Client: This site on a nucleotidyltransferase domain-containing protein from Deinococci puts greasy helical side chains beside acidic and basic ones. How does a binder cover the first kind without stranding charges on the second?

The target sequence is: MSRARAREREALIREASAYAERLRRELPGAQVFLYGSVARGDWNLHSDIDLLVVGDLPAEPLARSALLYRFVQGHEEPKGLTHDEFGKLKHQGKLWYLAGALEL

The starting nanobody is: EVQLQASGGGFVQPGGSLRLSCAASGSTGSFDAAGWFRQAPGKEREFVSAISLGSDIVSYYADSVKGRFTISRDNSKNTVYLQMNSLRAEDTATYYCAPGIEDSGGNFQFYWGQGTQVTVSS

Consultant: It has to match both shape and charge. All the structures and binding effects here come from computation, with none measured. Numbering runs sequentially along each chain, not by an antibody scheme.

At the start, the binder's framework residues F37, F47 and Y60 lie along the target helix bearing L62, A66 and Y69. The binder's CDR3 loop adds F108 and F110 against that helix and reaches the target strand at K79 and G80. This design is our first reference.

Client: What does I51L/G105Y do to binding?

Consultant: It is predicted to weaken binding greatly. In the reference, binder I51 in CDR2 grazes target L62, and G105 in CDR3 hydrogen-bonds through its backbone to target R64. The variant has no reliable pose. Tyrosine may not suit a loop shape that glycine allows, but either mutation could be responsible.

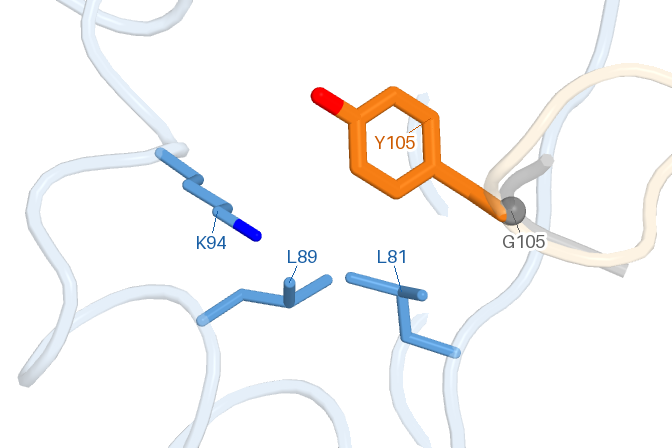
G105Y is shown with target L81, L89 and K94, with the old residue in gray, the new in orange and the target's in blue. Dashes in these pictures mark polar contacts in a single prediction; the text goes by what most predictions agree on, which may be fewer bonds.

Client: Does binding get worse or better with Q109R?

Consultant: Most likely neither. Binder Q109 in CDR3 only brushes target E77 and K79. Arginine forms salt bridges with target D48 and E77, and binder Y60 gains a hydrogen bond to target E60. The cost of pulling charges out of water may offset these gains. The reference stays.

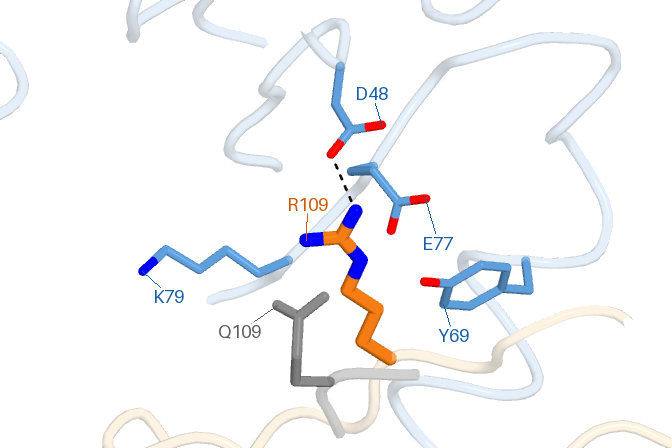
Q109R is shown with target D48, Y69, E77 and K79.

Client: Classify A33P as affinity-enhancing, affinity-reducing or neutral.

Consultant: Strongly affinity-reducing, by prediction. Binder A33 in CDR1 rests against target L62, and with proline no dependable pose emerges. Proline restricts the backbone and removes its amide hydrogen, which may distort this part of the nanobody.

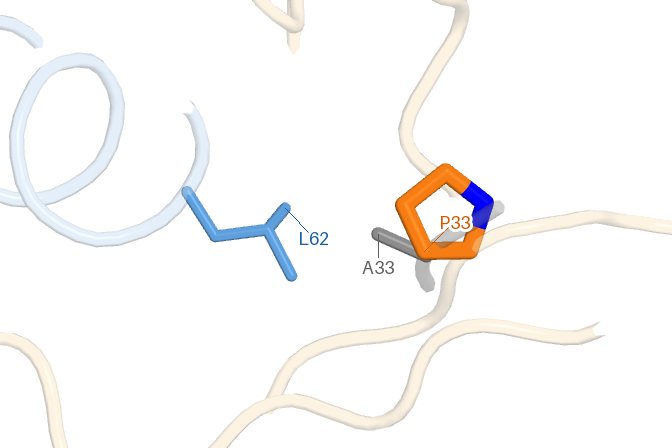
A33P is shown with target L62.

Client: What does G106S/N107L do?

Consultant: It weakens predicted binding. Binder G106 skims target P61 and R64, while N107 lies against target K79 and G80 and hydrogen-bonds to the G80 backbone. Leucine's side chain cannot make such a bond, a plausible cause, though the variant's placement is uncertain and serine may contribute.

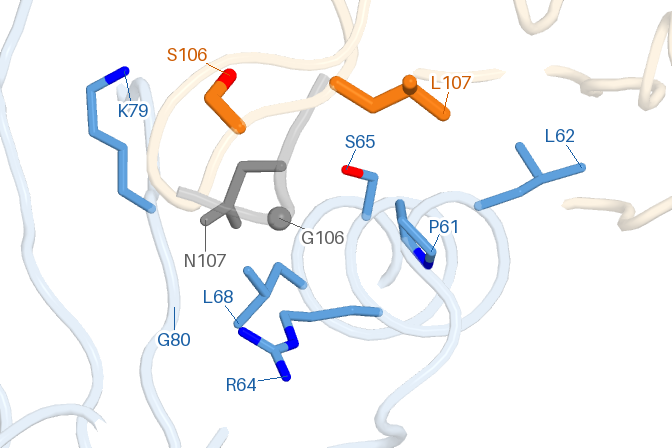
G106S/N107L is shown with target P61, R64, K79, G80 and neighbors.

Client: Is binding worse or better with F110M?

Consultant: Worse, the prediction says. Binder F110 sits against target Y69, and the methionine variant finds no convincing pose. Methionine is still hydrophobic, so the ring's flat shape or rigidity may matter.

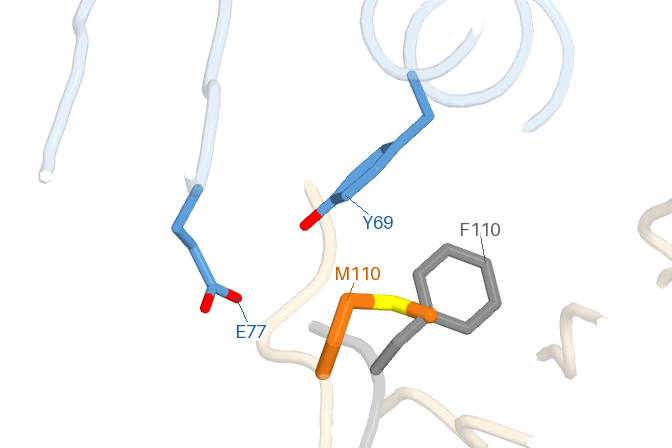
F110M is shown with target Y69 and E77.

Client: How would you classify A33V/I51L?

Consultant: As sharply affinity-reducing in the model. Both binder positions meet target L62 in the reference, I51 only marginally. The mutations keep the hydrophobic character and alter the shape, but with no trustworthy pose, the contacts cannot explain the loss.

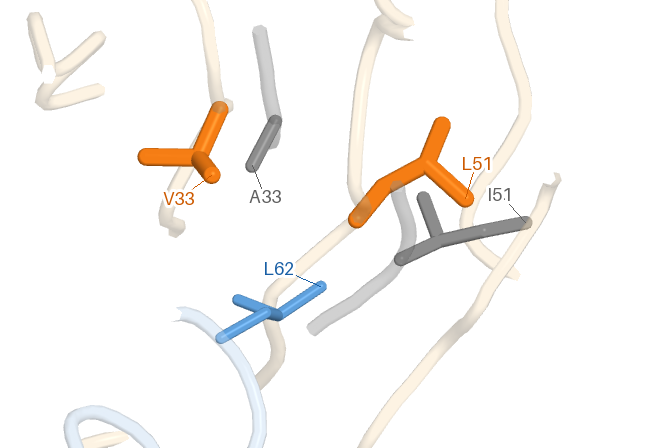
A33V/I51L is shown with target L62.

Client: What happens to binding with F110S?

Consultant: It is expected to weaken greatly, and no pose is reliable. Serine is small and polar, a poor substitute for a ring against target Y69. The loss exceeds methionine's, suggesting that hydrophobic bulk also counts here.

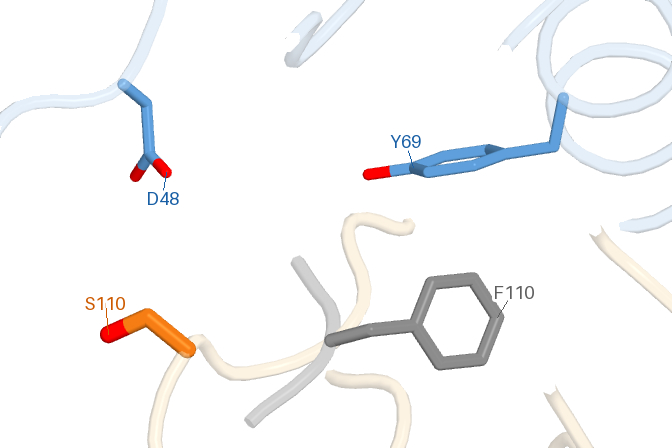
F110S is laid onto the reference's pose, with target D48 and Y69.

Client: Does I51F/D103N make binding worse or better?

Consultant: Worse, going by the prediction, with no settled pose. Binder D103 forms a salt bridge with target K79, which neutral asparagine cannot keep. Phenylalanine may also crowd binder position 51, so the two effects cannot be separated.

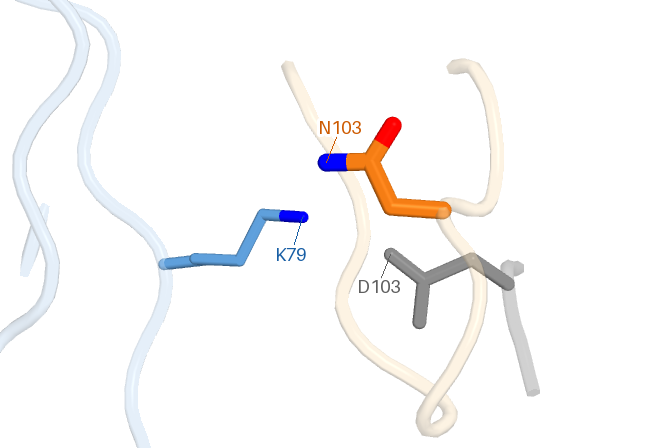
D103N is shown with target K79.

Client: Is Q109D affinity-enhancing, affinity-reducing or neutral?

Consultant: Neutral, as computed. Aspartate turns glutamine's faint contact with target K79 into a salt bridge. Either charge can therefore find a partner from this position, yet neither alone improves the starting design.

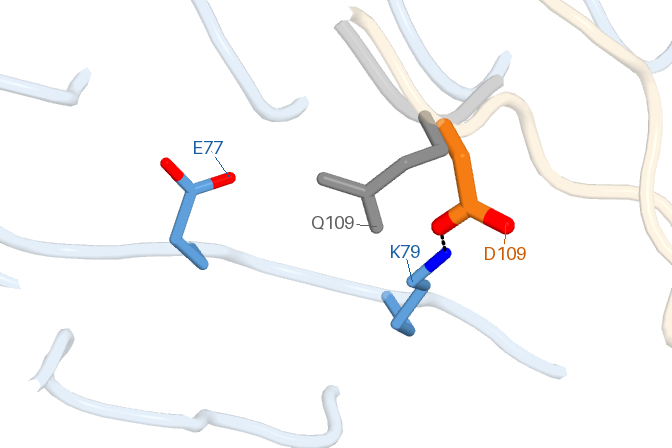
Q109D is shown with target E77 and K79.

Client: What does F108Y do to binding?

Consultant: Nothing notable; predicted binding holds steady. Both rings nestle against target P61, L62 and S65, and the binder's backbone hydrogen bond to S65 persists. The added hydroxyl appears to be tolerated without contributing.

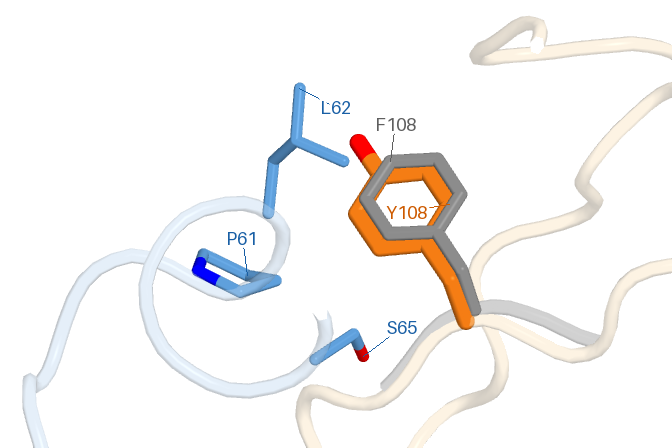
F108Y is shown with target P61, L62 and S65.

Client: Can you tell me whether A50G is worse or better?

Consultant: Most likely neither. Both residues make only glancing contact with target L62. Elsewhere, binder F47 and F110 pick up target S65, and binder W112 meets target Y69, while binder Y60 loses target L62 and A63, and binder E102 loses target P61. These shifts may cancel. The starting design remains the reference.

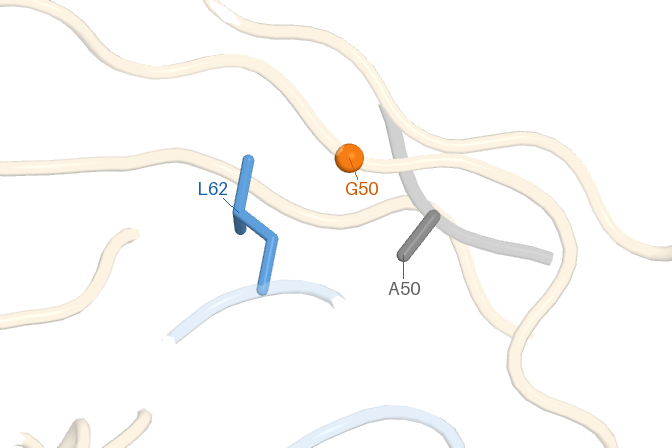
A50G is shown with target L62.

Client: Classify G106K.

Consultant: Affinity-enhancing, by prediction. Where glycine hardly reaches target P61 and R64, lysine makes a backbone hydrogen bond to R64 and lies against target L81 and E85. That added reach seems to outweigh two lost contacts, binder E102 with target P61 and binder F108's packing against target S65. E85 is acidic, which may suit lysine, though no salt bridge is modelled. This variant becomes the reference.

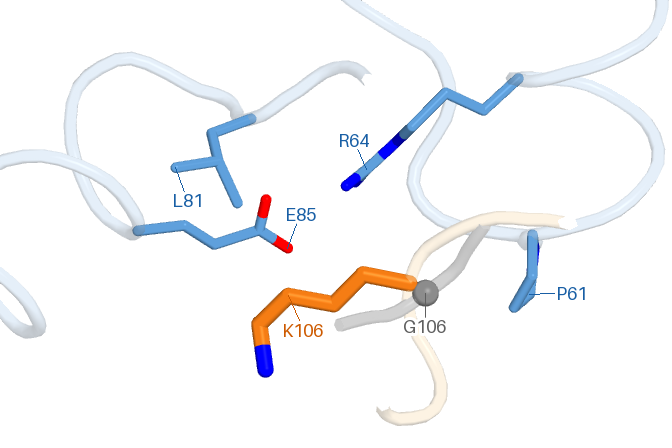
G106K is shown with target P61, R64, L81 and E85.

Client: What does D103T/F110R do on top of that?

Consultant: It weakens predicted binding severely, leaving no credible pose. Threonine removes the charge that pairs with target K79, and arginine puts a charge where a ring meets target Y69. Either could hurt.

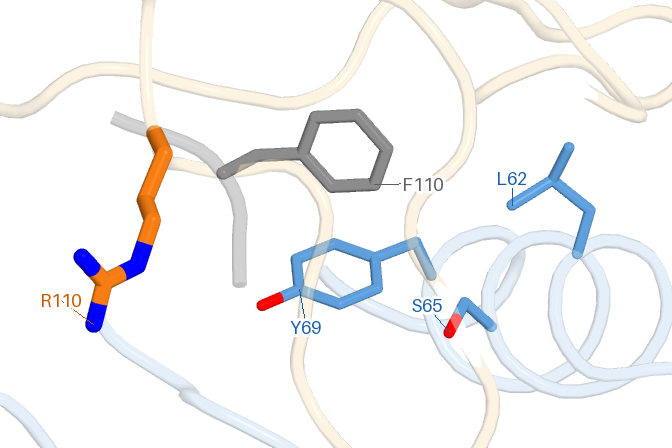
F110R is shown with target L62, S65 and Y69.

Client: Does binding get worse or better with F108I?

Consultant: Better, according to the model. Isoleucine keeps the contacts with target P61 and L62 and the backbone hydrogen bond to S65, and restores packing against S65. Binder A33 also settles against target L62, and binder E102 against target P61. A compact, branched side chain may let the surfaces fit more closely. The reference is now G106K/F108I.

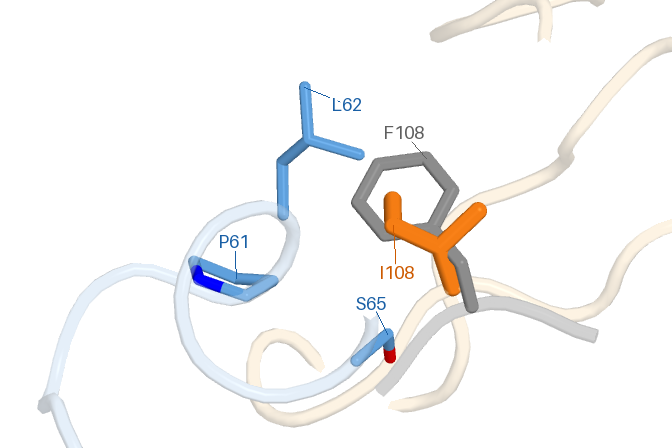
F108I is shown with target P61, L62 and S65.

Client: Which class does S52G fall into?

Consultant: Neutral for predicted affinity. Serine and glycine at this CDR2 position both sit at the fringe of target L62, so the hydroxyl probably adds little. The mutation is not kept.

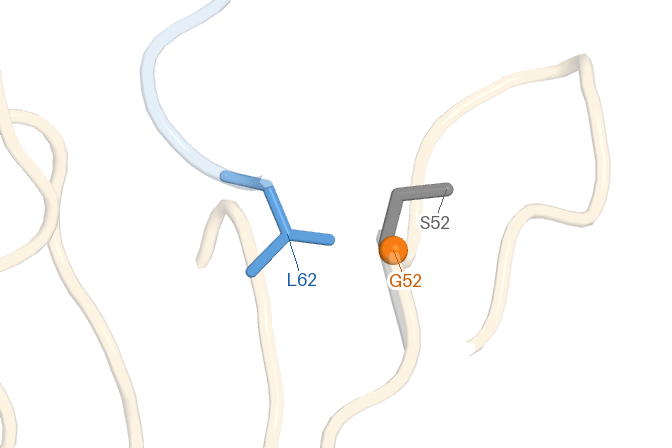
S52G is shown with target L62.

Client: What does A33L/E102R do to binding?

Consultant: It is predicted to weaken binding greatly. Leucine only grazes target L62, where alanine sits snugly, and arginine keeps glutamate's contact with target P61. Farther away, binder D63 loses its salt bridge to target R70, and binder K106 loses its hydrogen bond to target R64 and its contact with L81. The charge reversal may shift CDR3, but neither mutation is isolated. The reference stays.

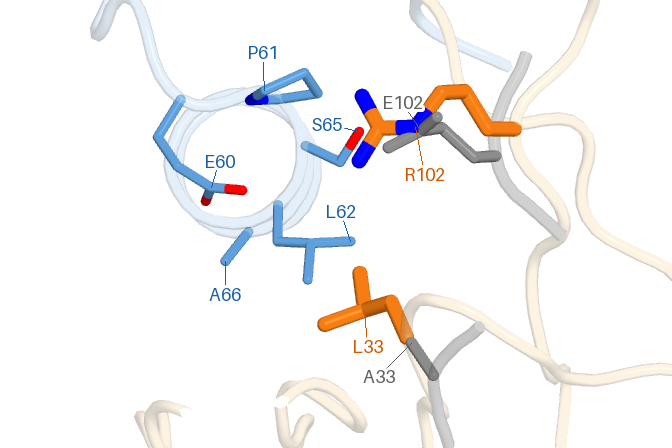
A33L/E102R is shown with target E60, P61, L62, S65 and A66.

Client: Is binding worse or better with A33L/Q109R?

Consultant: Much better, the prediction says. Leucine again only grazes target L62, while arginine replaces glutamine's faint contacts with salt bridges to target D48 and E77. The framework contacts shift too: target R70 gains a salt bridge with binder E44 and a backbone-to-backbone hydrogen bond with binder R45. Meanwhile E44 leaves target G74, and binder F37 and F47 leave target Y69.

Q109R alone is neutral in the starting design, and A33L fares badly alongside E102R. The gain may therefore depend on the pairing or on the altered CDR3, and neither mutation earns sole credit. Both enter the reference.

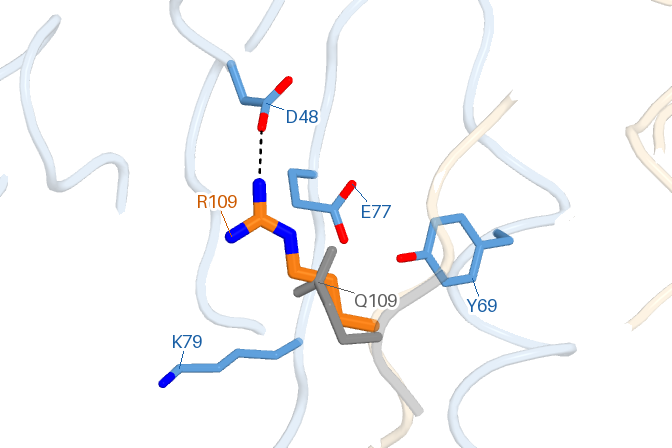
Q109R is shown with target D48, Y69, E77 and K79.

Client: Classify K106D/F110I.

Consultant: Strongly affinity-reducing, as computed, and without a dependable pose. In this reference, binder K106 lies against target E85, while binder F110 contacts target L62 and Y69 and makes a backbone hydrogen bond to Y69. Aspartate may repel E85, and isoleucine may not fill the ring's place. Neither mutation is kept.

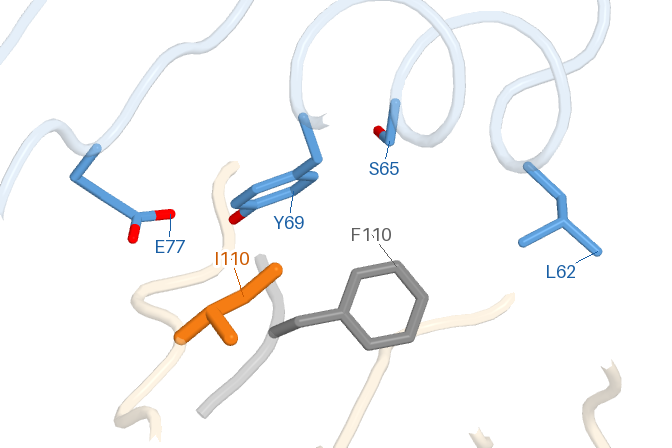
F110I is laid onto the reference's pose, with target L62, S65, Y69 and E77.

Client: Which design is best overall?

Consultant: A33L/G106K/F108I/Q109R, which has a confidently modelled interface and is predicted to bind far better than the start.

Its sequence is: EVQLQASGGGFVQPGGSLRLSCAASGSTGSFDLAGWFRQAPGKEREFVSAISLGSDIVSYYADSVKGRFTISRDNSKNTVYLQMNSLRAEDTATYYCAPGIEDSGKNIRFYWGQGTQVTVSS

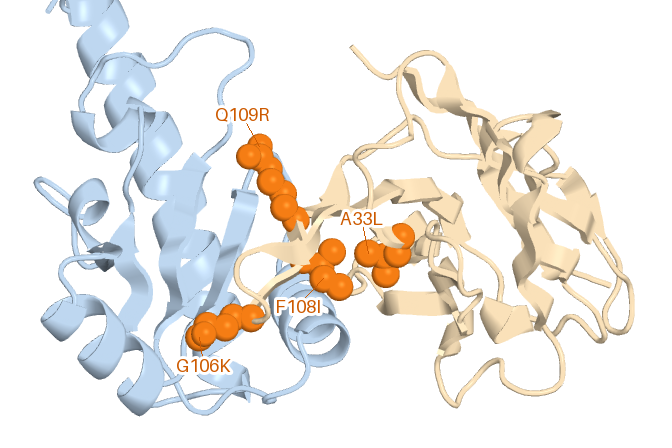
The final complex is shown with the target in pale blue, the binder in pale orange and the side chains that differ from the start as orange spheres.

Client: So what does this target want from a binder?

Consultant: The predictions favor hydrophobic cover for the target helix, with polar partners around it. Binder F47, Y60, I108, F110 and W112 together cover target P61, L62, A66 and Y69. Binder position 108 accepts an aromatic ring but, with K106 present, does better with isoleucine. Position 110 favors phenylalanine, since every variant replacing it fares worse.

Around that patch, the favored binder pairs D103 with target K79, N107 with the target's G80 backbone, K106 with target E85, and E44 and R45 with target R70. Binder R109 bridges target D48 and E77, although its predicted benefit appears only together with L33 in the altered CDR3 background. A new salt bridge alone guarantees nothing.

The predictions argue against proline at binder position 33. They also disfavor variants that replace binder I51, G105 or N107, neutralize D103, or carry A33V, E102R or K106D, though those warnings all rest on paired mutations.